# Substitutions in a minibinder against a bacterial YCII-related domain-containing protein

The binder covered a surface of the YCII-related domain-containing protein formed by one helical face, a neighbouring strand and loops, and the C-terminal segment. Hydrophobic side chains lay there alongside charged and polar ones.

Target sequence: MFVITLTYLRPLEGLDALMSQHVAWLKKHYESSLFIASGRQVPHKGGVILARSGSRAKLETILAQDPFVKSGCARADVVEFTPSMTAPGPQVLKEL

Starting binder, a three-helix minibinder of 69 residues: SRIRRIRKRRLDRVFDAFYGGGSKAEIRRLIRDLRREIRKIRREYGDSPEAKEAVFQHAAFILALRANL

This is the structural model for those sequences.
């Protein structure tokens, strides 16, 4: 599985212009079931995406097409991990 | 497929709630609708891989929506 952090490199006003395109990119990868969850960092300096297991190289290609990353408004960083323990509700994560 | 259309419709509504300025009342209604759809998917489509994926995604959306109430 992957944990992806998006770190904003520009003020939020610049990201607002790309927000609808970024949302469309997110939706596409939820539709494919690649993305499991995502949200805003606290403090709001970027986002976090949880993605299911797969090719790291393919994931990095997908992340390069995020309008925030492609425009230079954000940097994506990827941590790959093997899930071994979950709470009872998300126990299905071990099967992803 | 019919399950893929259910997922798409719910995905769009969840994104509208998070990015379109959805009220807490709209979020609570969406959670109720997602729970009802999980029961319907299990009843009508059983344990197919498509049905399991739709139930998983619906459950994940419920958790995210509740965290934002």
């Amino acid at each position: 599985m992957f944990v992806i952090t998006l770190t904003y490199l520009r003020p939020l006003e610049g990201l607002d212009a790309l927000m609808s395109q970024h949302v469309a990119w997110l939706k596409k990868h939820y539709e494919s079931s690649l993305f499991i969850a995502s949200g805003r960092q606290v403090p709001h300096k970027g986002g976090v995406i949880l993605a299911r297991s797969g090719s790291r190289a393919k994931l990095e290609t997908i992340l390069a097409q995020d309008p925030f990353v492609k425009s230079g408004c954000a940097r994506a960083d990827v941590v790959e991990f093997t899930p071994s323990m979950t709470a009872p509700g998300p126990q299905v994560l071990k099967e992803l | 497929s019919r399950i893929r259309r259910i997922r798409k419709r719910r995905l769009d509504r969840v994104f509208d709630a998070f990015y379109g300025g959805g009220s807490k009342a709209e979020i609570r209604r969406l959670i109720r609708d997602l729970r009802r759809e999980i029961r319907k998917i299990r009843r009508e489509y059983g344990d197919s891989p498509e049905a399991k994926e739709a139930v998983f995604q619906h459950a994940a959306f419920i958790l995210a929506l509740r965290a934002n109430l």

All structures and binding effects described here were computed, not measured. Each trial altered the best design so far, called the parent, and was compared with it.

## Trial 1: Phe61Leu

Phe61Leu was predicted to reduce binding greatly, and the variant could not be placed reliably on the target. Binder Phe61, in helix 3, had made no persistent target contact, so the contacts did not explain the loss.

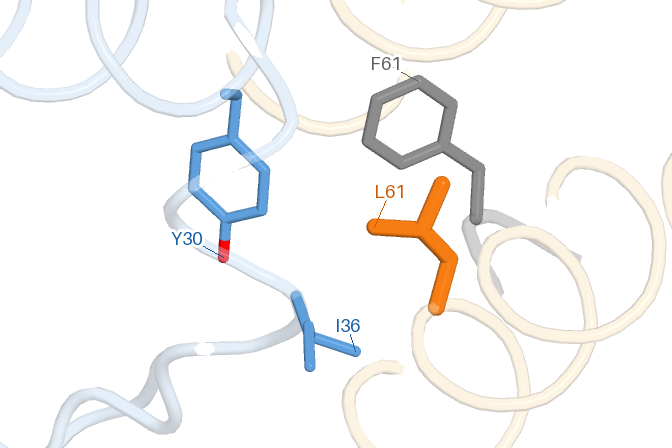
Phe61Leu near target Tyr30 and Ile36, with the old side chain gray, the new one orange and target residues blue. Throughout, dashed lines are the polar contacts of just the one model drawn; the description keeps to bonds found in a majority of the models.

## Trial 2: Arg7Lys, Lys8Glu, Asp12Ser and Phe15Tyr

These helix 1 substitutions rendered the binder much less potent in the prediction, with no dependable binding position. The original residues had engaged the target from Val23 to Ser33. Binder Glu8 may have repelled target Glu31, formerly the salt-bridge partner of Lys8, but no single cause could be isolated.

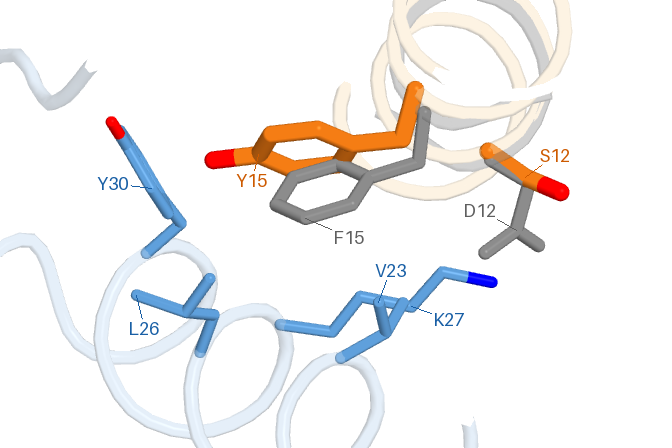
Phe15Tyr and Asp12Ser, overlaid on the parent's pose, with target Val23, Leu26, Lys27 and Tyr30.

## Trial 3: Phe15Asp

After Phe15Asp, the binder was expected to bind far more loosely, and its placement became uncertain. Binder Phe15 had rested against target Val23, Leu26, Lys27 and Tyr30. A short, charged side chain probably could not cover this largely nonpolar patch and would be costly to bury.

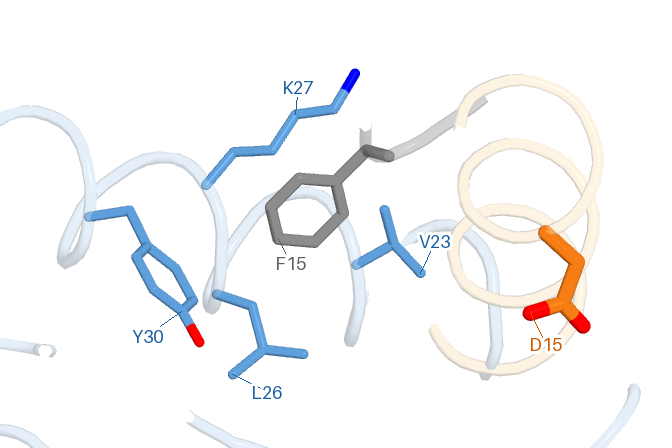
Phe15Asp, overlaid on the parent's pose, with target Val23, Leu26, Lys27 and Tyr30.

## Trial 4: His58Phe

His58Phe was a neutral change for predicted binding. Neither ring at this helix 3 position touched the target consistently, which probably explained the tolerance. The starting design remained the parent.

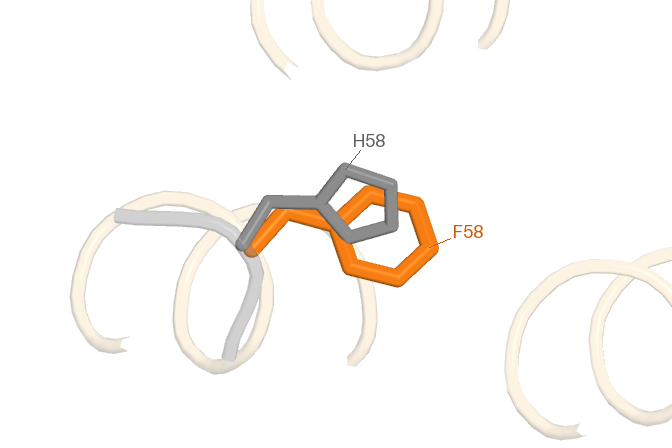
His58Phe, with no target residue close enough to be drawn.

## Trial 5: Phe15Leu

Phe15Leu moved predicted binding sharply downward. Leucine still met target Val23 and Lys27 but lost Leu26 and Tyr30, and the salt bridge from binder Lys8 to target Glu31 disappeared. Hydrophobicity alone seemed insufficient without the breadth of the phenyl ring.

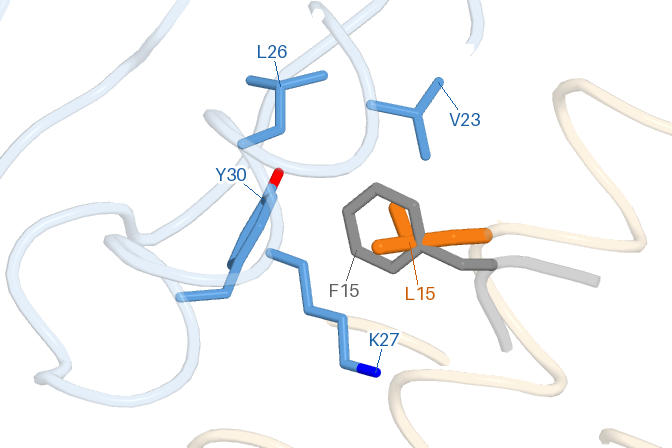
Phe15Leu with target Val23, Leu26, Lys27 and Tyr30.

## Trial 6: Arg7Thr, Leu11Asn, Glu53Gln and Gln57Val

This variant had much lower predicted affinity than the parent and no well-defined pose. Binder Arg7, Glu53 and Gln57 had formed hydrogen bonds around target Tyr30, Glu31 and Ser33, while binder Leu11 had lain against target Lys27, Tyr30 and Glu31. Polar bonding and packing may both have suffered, but their shares could not be separated.

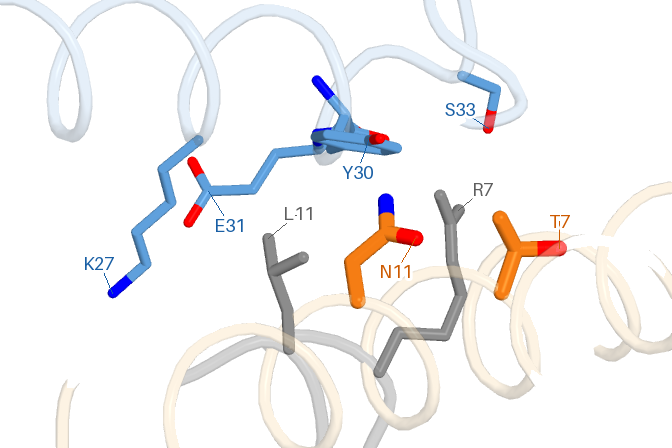
Leu11Asn and Arg7Thr with target Lys27, Tyr30, Glu31 and Ser33.

## Trial 7: Glu53Gln

Glu53Gln alone greatly weakened modelled binding, leaving the binder's position unresolved. Binder Glu53, in helix 3, had hydrogen-bonded to target Ser33 and formed a salt bridge with target Arg52. Glutamine is similar in size but neutral, suggesting that the negative charge mattered.

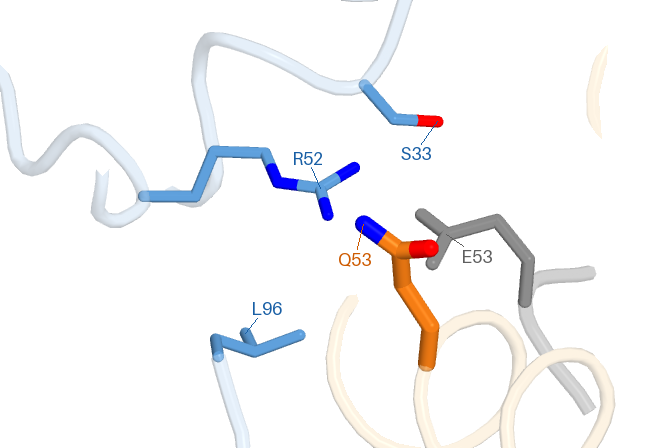
Glu53Gln with target Ser33, Arg52 and Leu96.

## Trial 8: Tyr19Ile

Tyr19Ile was predicted to leave the binder far less potent, and no trustworthy arrangement emerged. Binder Tyr19, in helix 1, had covered target Met19 and Val23. The shorter, branched isoleucine may have lacked the reach to do likewise.

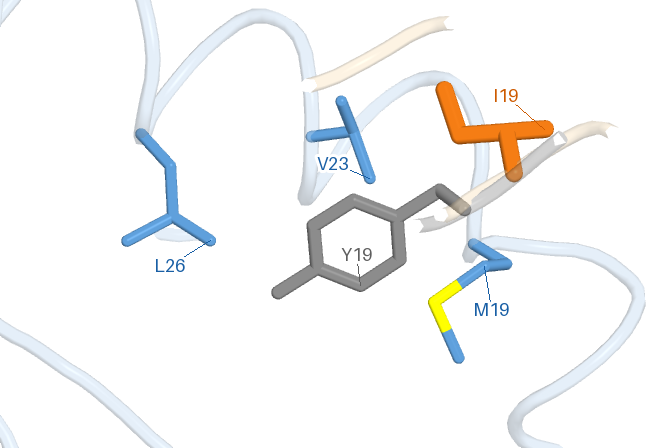
Tyr19Ile with target Met19, Val23 and Leu26.

## Trial 9: Lys8Val

With Lys8Val, the binder was expected to bind much more loosely and could not be positioned with confidence. Binder Lys8 had leaned against target Glu31 and paired with its charge. Valine offers neither that length nor that charge, a plausible reason for the loss.

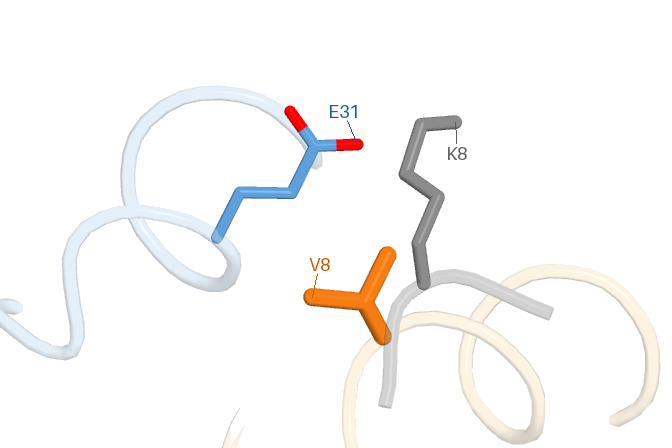
Lys8Val with target Glu31.

## Trial 10: Ala60Met

Ala60Met was a predicted improvement. Binder Ala60, in helix 3, had only grazed Ile36 on the target's strand, whereas methionine settled against it. The longer, flexible side chain probably filled vacant hydrophobic space. This variant became the parent.

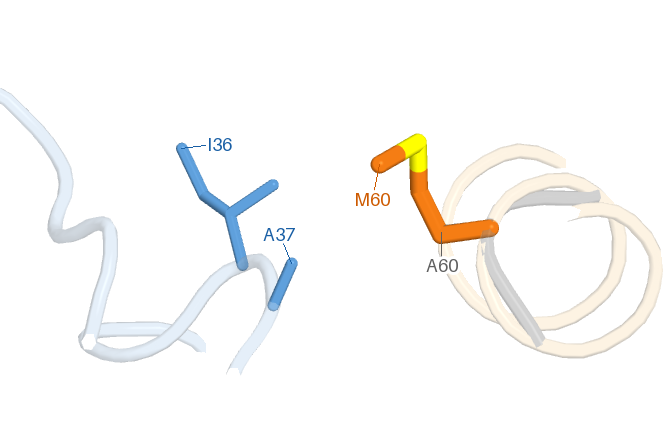
Ala60Met with target Ile36 and Ala37.

## Trial 11: Arg7Asn, Leu11Ile, Phe15Tyr and Phe56Met

Together these substitutions sent computed binding steeply downward, and the pose was indeterminate. In the parent, binder Arg7 had hydrogen-bonded to target Ser33 and the backbone of Tyr30 and Glu31. Binder Leu11 and Phe15 had covered the target helix, and Phe56 had met target Ile36, Val92 and Leu96. The loss could not be assigned to one position.

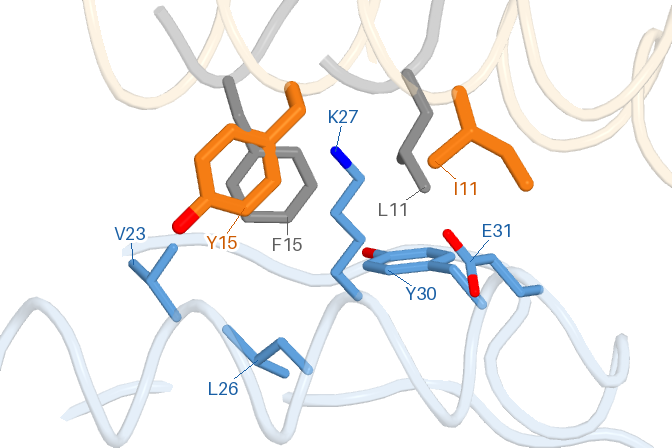
Phe15Tyr and Leu11Ile with target Val23, Leu26, Lys27, Tyr30 and Glu31.

## Trial 12: Phe56Thr

The Phe56Thr variant had far lower predicted affinity. Binder Phe56, in helix 3, had spanned target Ile36, Val92 and Leu96, while threonine retained only Val92. The small, polar side chain apparently could not bridge the target's strand and C-terminal segment.

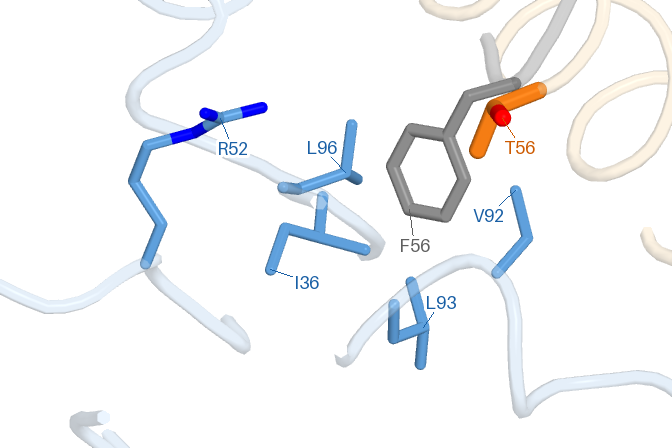
Phe56Thr with target Ile36, Arg52, Val92, Leu93 and Leu96.

## Trial 13: Glu53Arg

Glu53Arg was predicted to reduce binding greatly. The interactions with target Ser33 and Arg52 vanished, and arginine found no lasting replacement. New packing of binder Phe56 on target Leu93 and binder Phe61 on target Tyr30 did not compensate, and binder Asp12 lay near the like-charged target Glu31. As with glutamine, losing the acid opposite Arg52 was the likely cause.

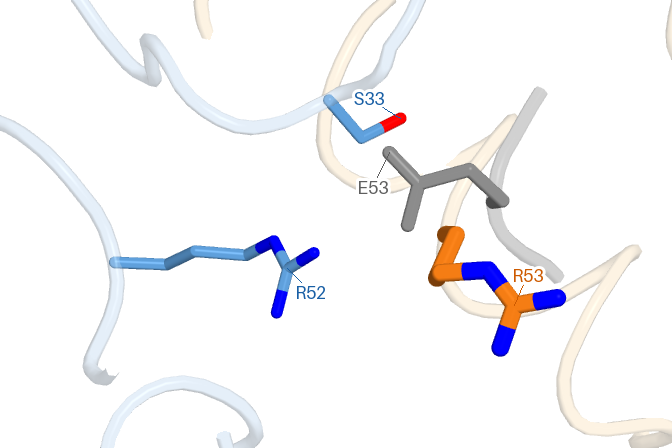
Glu53Arg with target Ser33 and Arg52.

## Trial 14: Arg7Lys, Lys8Tyr, Phe15Asn and Phe56Met

This combination made the binder much less potent in the model, with no credible placement. It altered the binder's polar links around target Glu31 and its rings against target Leu26 and Ile36. Earlier single substitutions made positions 8, 15 and 56 all plausible contributors.

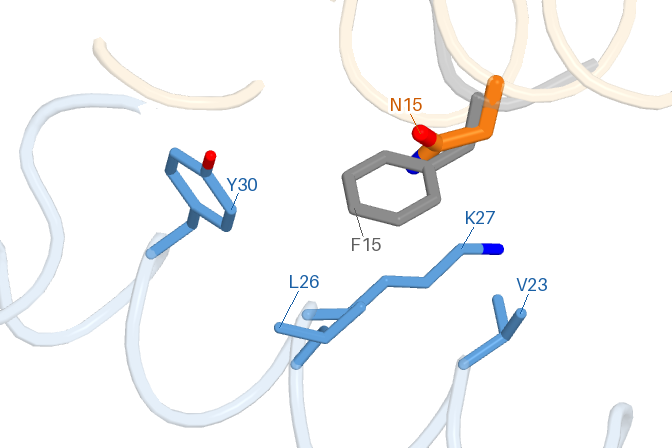
Phe15Asn, overlaid on the parent's pose, with target Val23, Leu26, Lys27 and Tyr30.

## Trial 15: Ala17Tyr, Tyr19Gln, Ala59His and Phe61Tyr

After these substitutions, the binder was expected to bind more loosely. Binder Gln19 kept the tyrosine's contact with target Val23 but lost target Met19. Binder positions 17, 59 and 61 had no persistent target contact before or after. Reduced coverage by position 19 may have contributed, although it was not tested separately.

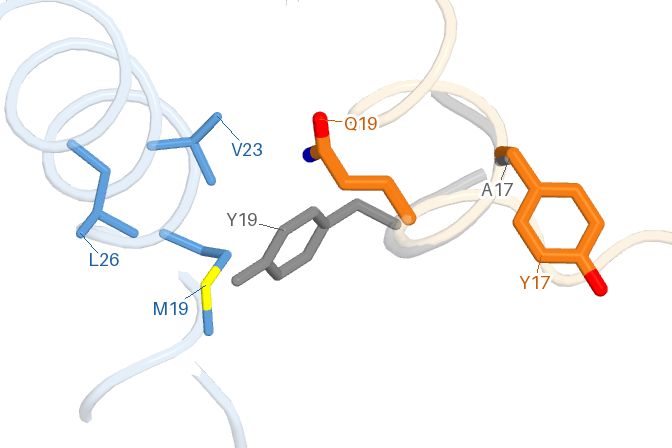
Tyr19Gln and Ala17Tyr with target Met19, Val23 and Leu26.

## Trial 16: Leu11Ile

Leu11Ile improved predicted binding, although isoleucine met the same target residues as leucine: Lys27, Tyr30 and Glu31. Elsewhere, binder Phe61 gained packing against target Tyr30, while binder Asp12 came close to the like-charged target Glu31. The different branching may have seated the helices more snugly. The variant became the parent, and its result suggested that the loss in trial 11 involved the accompanying substitutions.

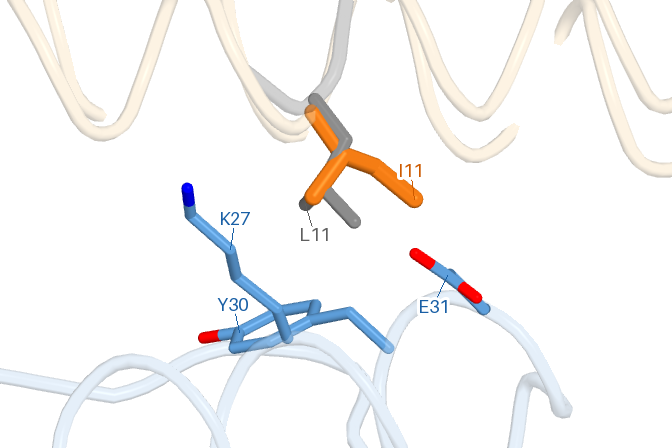
Leu11Ile with target Lys27, Tyr30 and Glu31.

## Trial 17: Ala59Gly

Ala59Gly shifted predicted binding in neither direction appreciably. Binder Ala59, in helix 3, had touched target Leu96, and glycine gave up that contact, which apparently contributed little. The parent was retained.

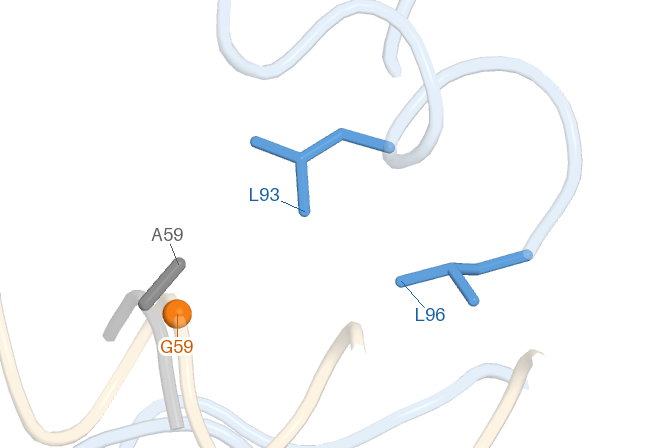
Ala59Gly with target Leu93 and Leu96.

## Trial 18: Ile27Phe, Arg42Glu, His58Phe and Leu63Phe

This variant had higher predicted affinity and became the parent. In helix 2, binder Arg42 had only brushed target Leu93, whereas Glu42 formed a salt bridge with target Lys94. In helix 3, binder Phe63 reached target Leu96, which leucine had not steadily contacted. Binder positions 27 and 58 still lacked lasting target contacts. A better hold on the target's C-terminal segment was a plausible explanation, but no substitution could be credited individually.

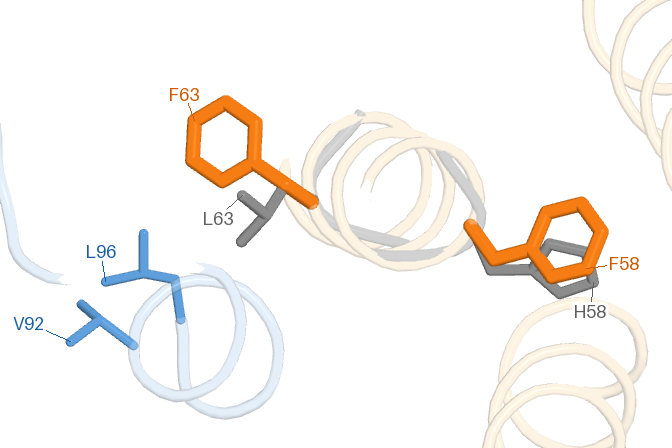
Leu63Phe and His58Phe with target Val92 and Leu96.

## Trial 19: Arg7Lys

Arg7Lys reduced predicted binding. Lysine preserved the hydrogen bonds to target Ser33 and the Glu31 backbone but lost the bond to the Tyr30 backbone. Since the charge was unchanged, arginine's broader set of hydrogen-bond donors probably made the difference. The parent was retained.

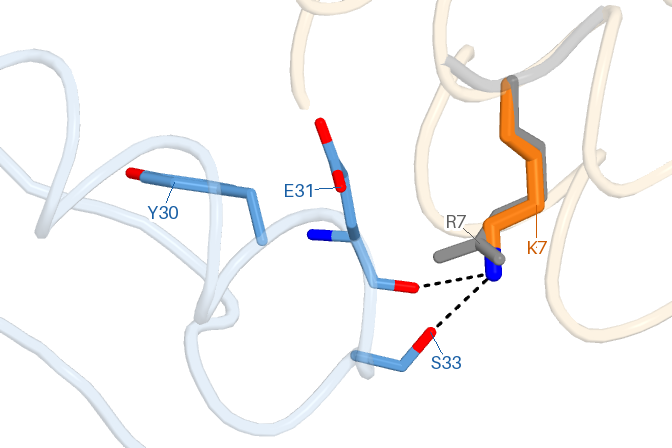
Arg7Lys with target Tyr30, Glu31 and Ser33.

## The resulting design

The best design came from trial 18 and carried Leu11Ile, Ile27Phe, Arg42Glu, His58Phe, Ala60Met and Leu63Phe. It was predicted to bind far better than the starting binder, with a confidently modelled interface.

Final sequence: SRIRRIRKRRIDRVFDAFYGGGSKAEFRRLIRDLRREIRKIEREYGDSPEAKEAVFQFAMFIFALRANL

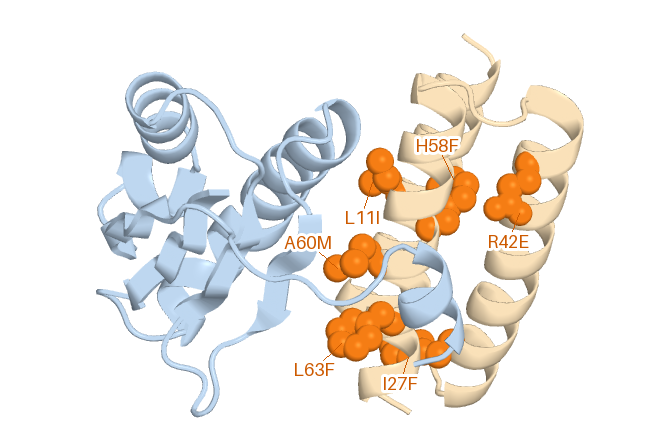
The final complex, with the target pale blue, the binder pale orange and side chains differing from the start as orange spheres.

## What the predictions favored

Along the target helix, the predictions favored aromatic rings at binder positions 15 and 19, covering target Met19 through Tyr30, and isoleucine over leucine at binder position 11. Around target Ile36, they favored large hydrophobic side chains, binder Phe56 and Met60. Binder Phe61 was also preferred to leucine, even before it showed a contact with target Tyr30.

The favored polar contacts were specific: binder Arg7 for target Ser33 and the nearby backbone, binder Lys8 for target Glu31, and binder Glu53 for target Ser33 and Arg52. Binder Asp12 and Gln57 also kept polar links to the target helix but were never varied alone. Binder Glu42 and Phe63 complemented target Lys94 and Leu96, although they were supported only as part of a group.

Binder positions 58 and 59 tolerated the single substitutions tried. The changes to avoid, according to the predictions, were shrinking the aromatic side chains, placing a charge at position 15, removing the charge at position 8 or 53, and exchanging Arg7 for lysine.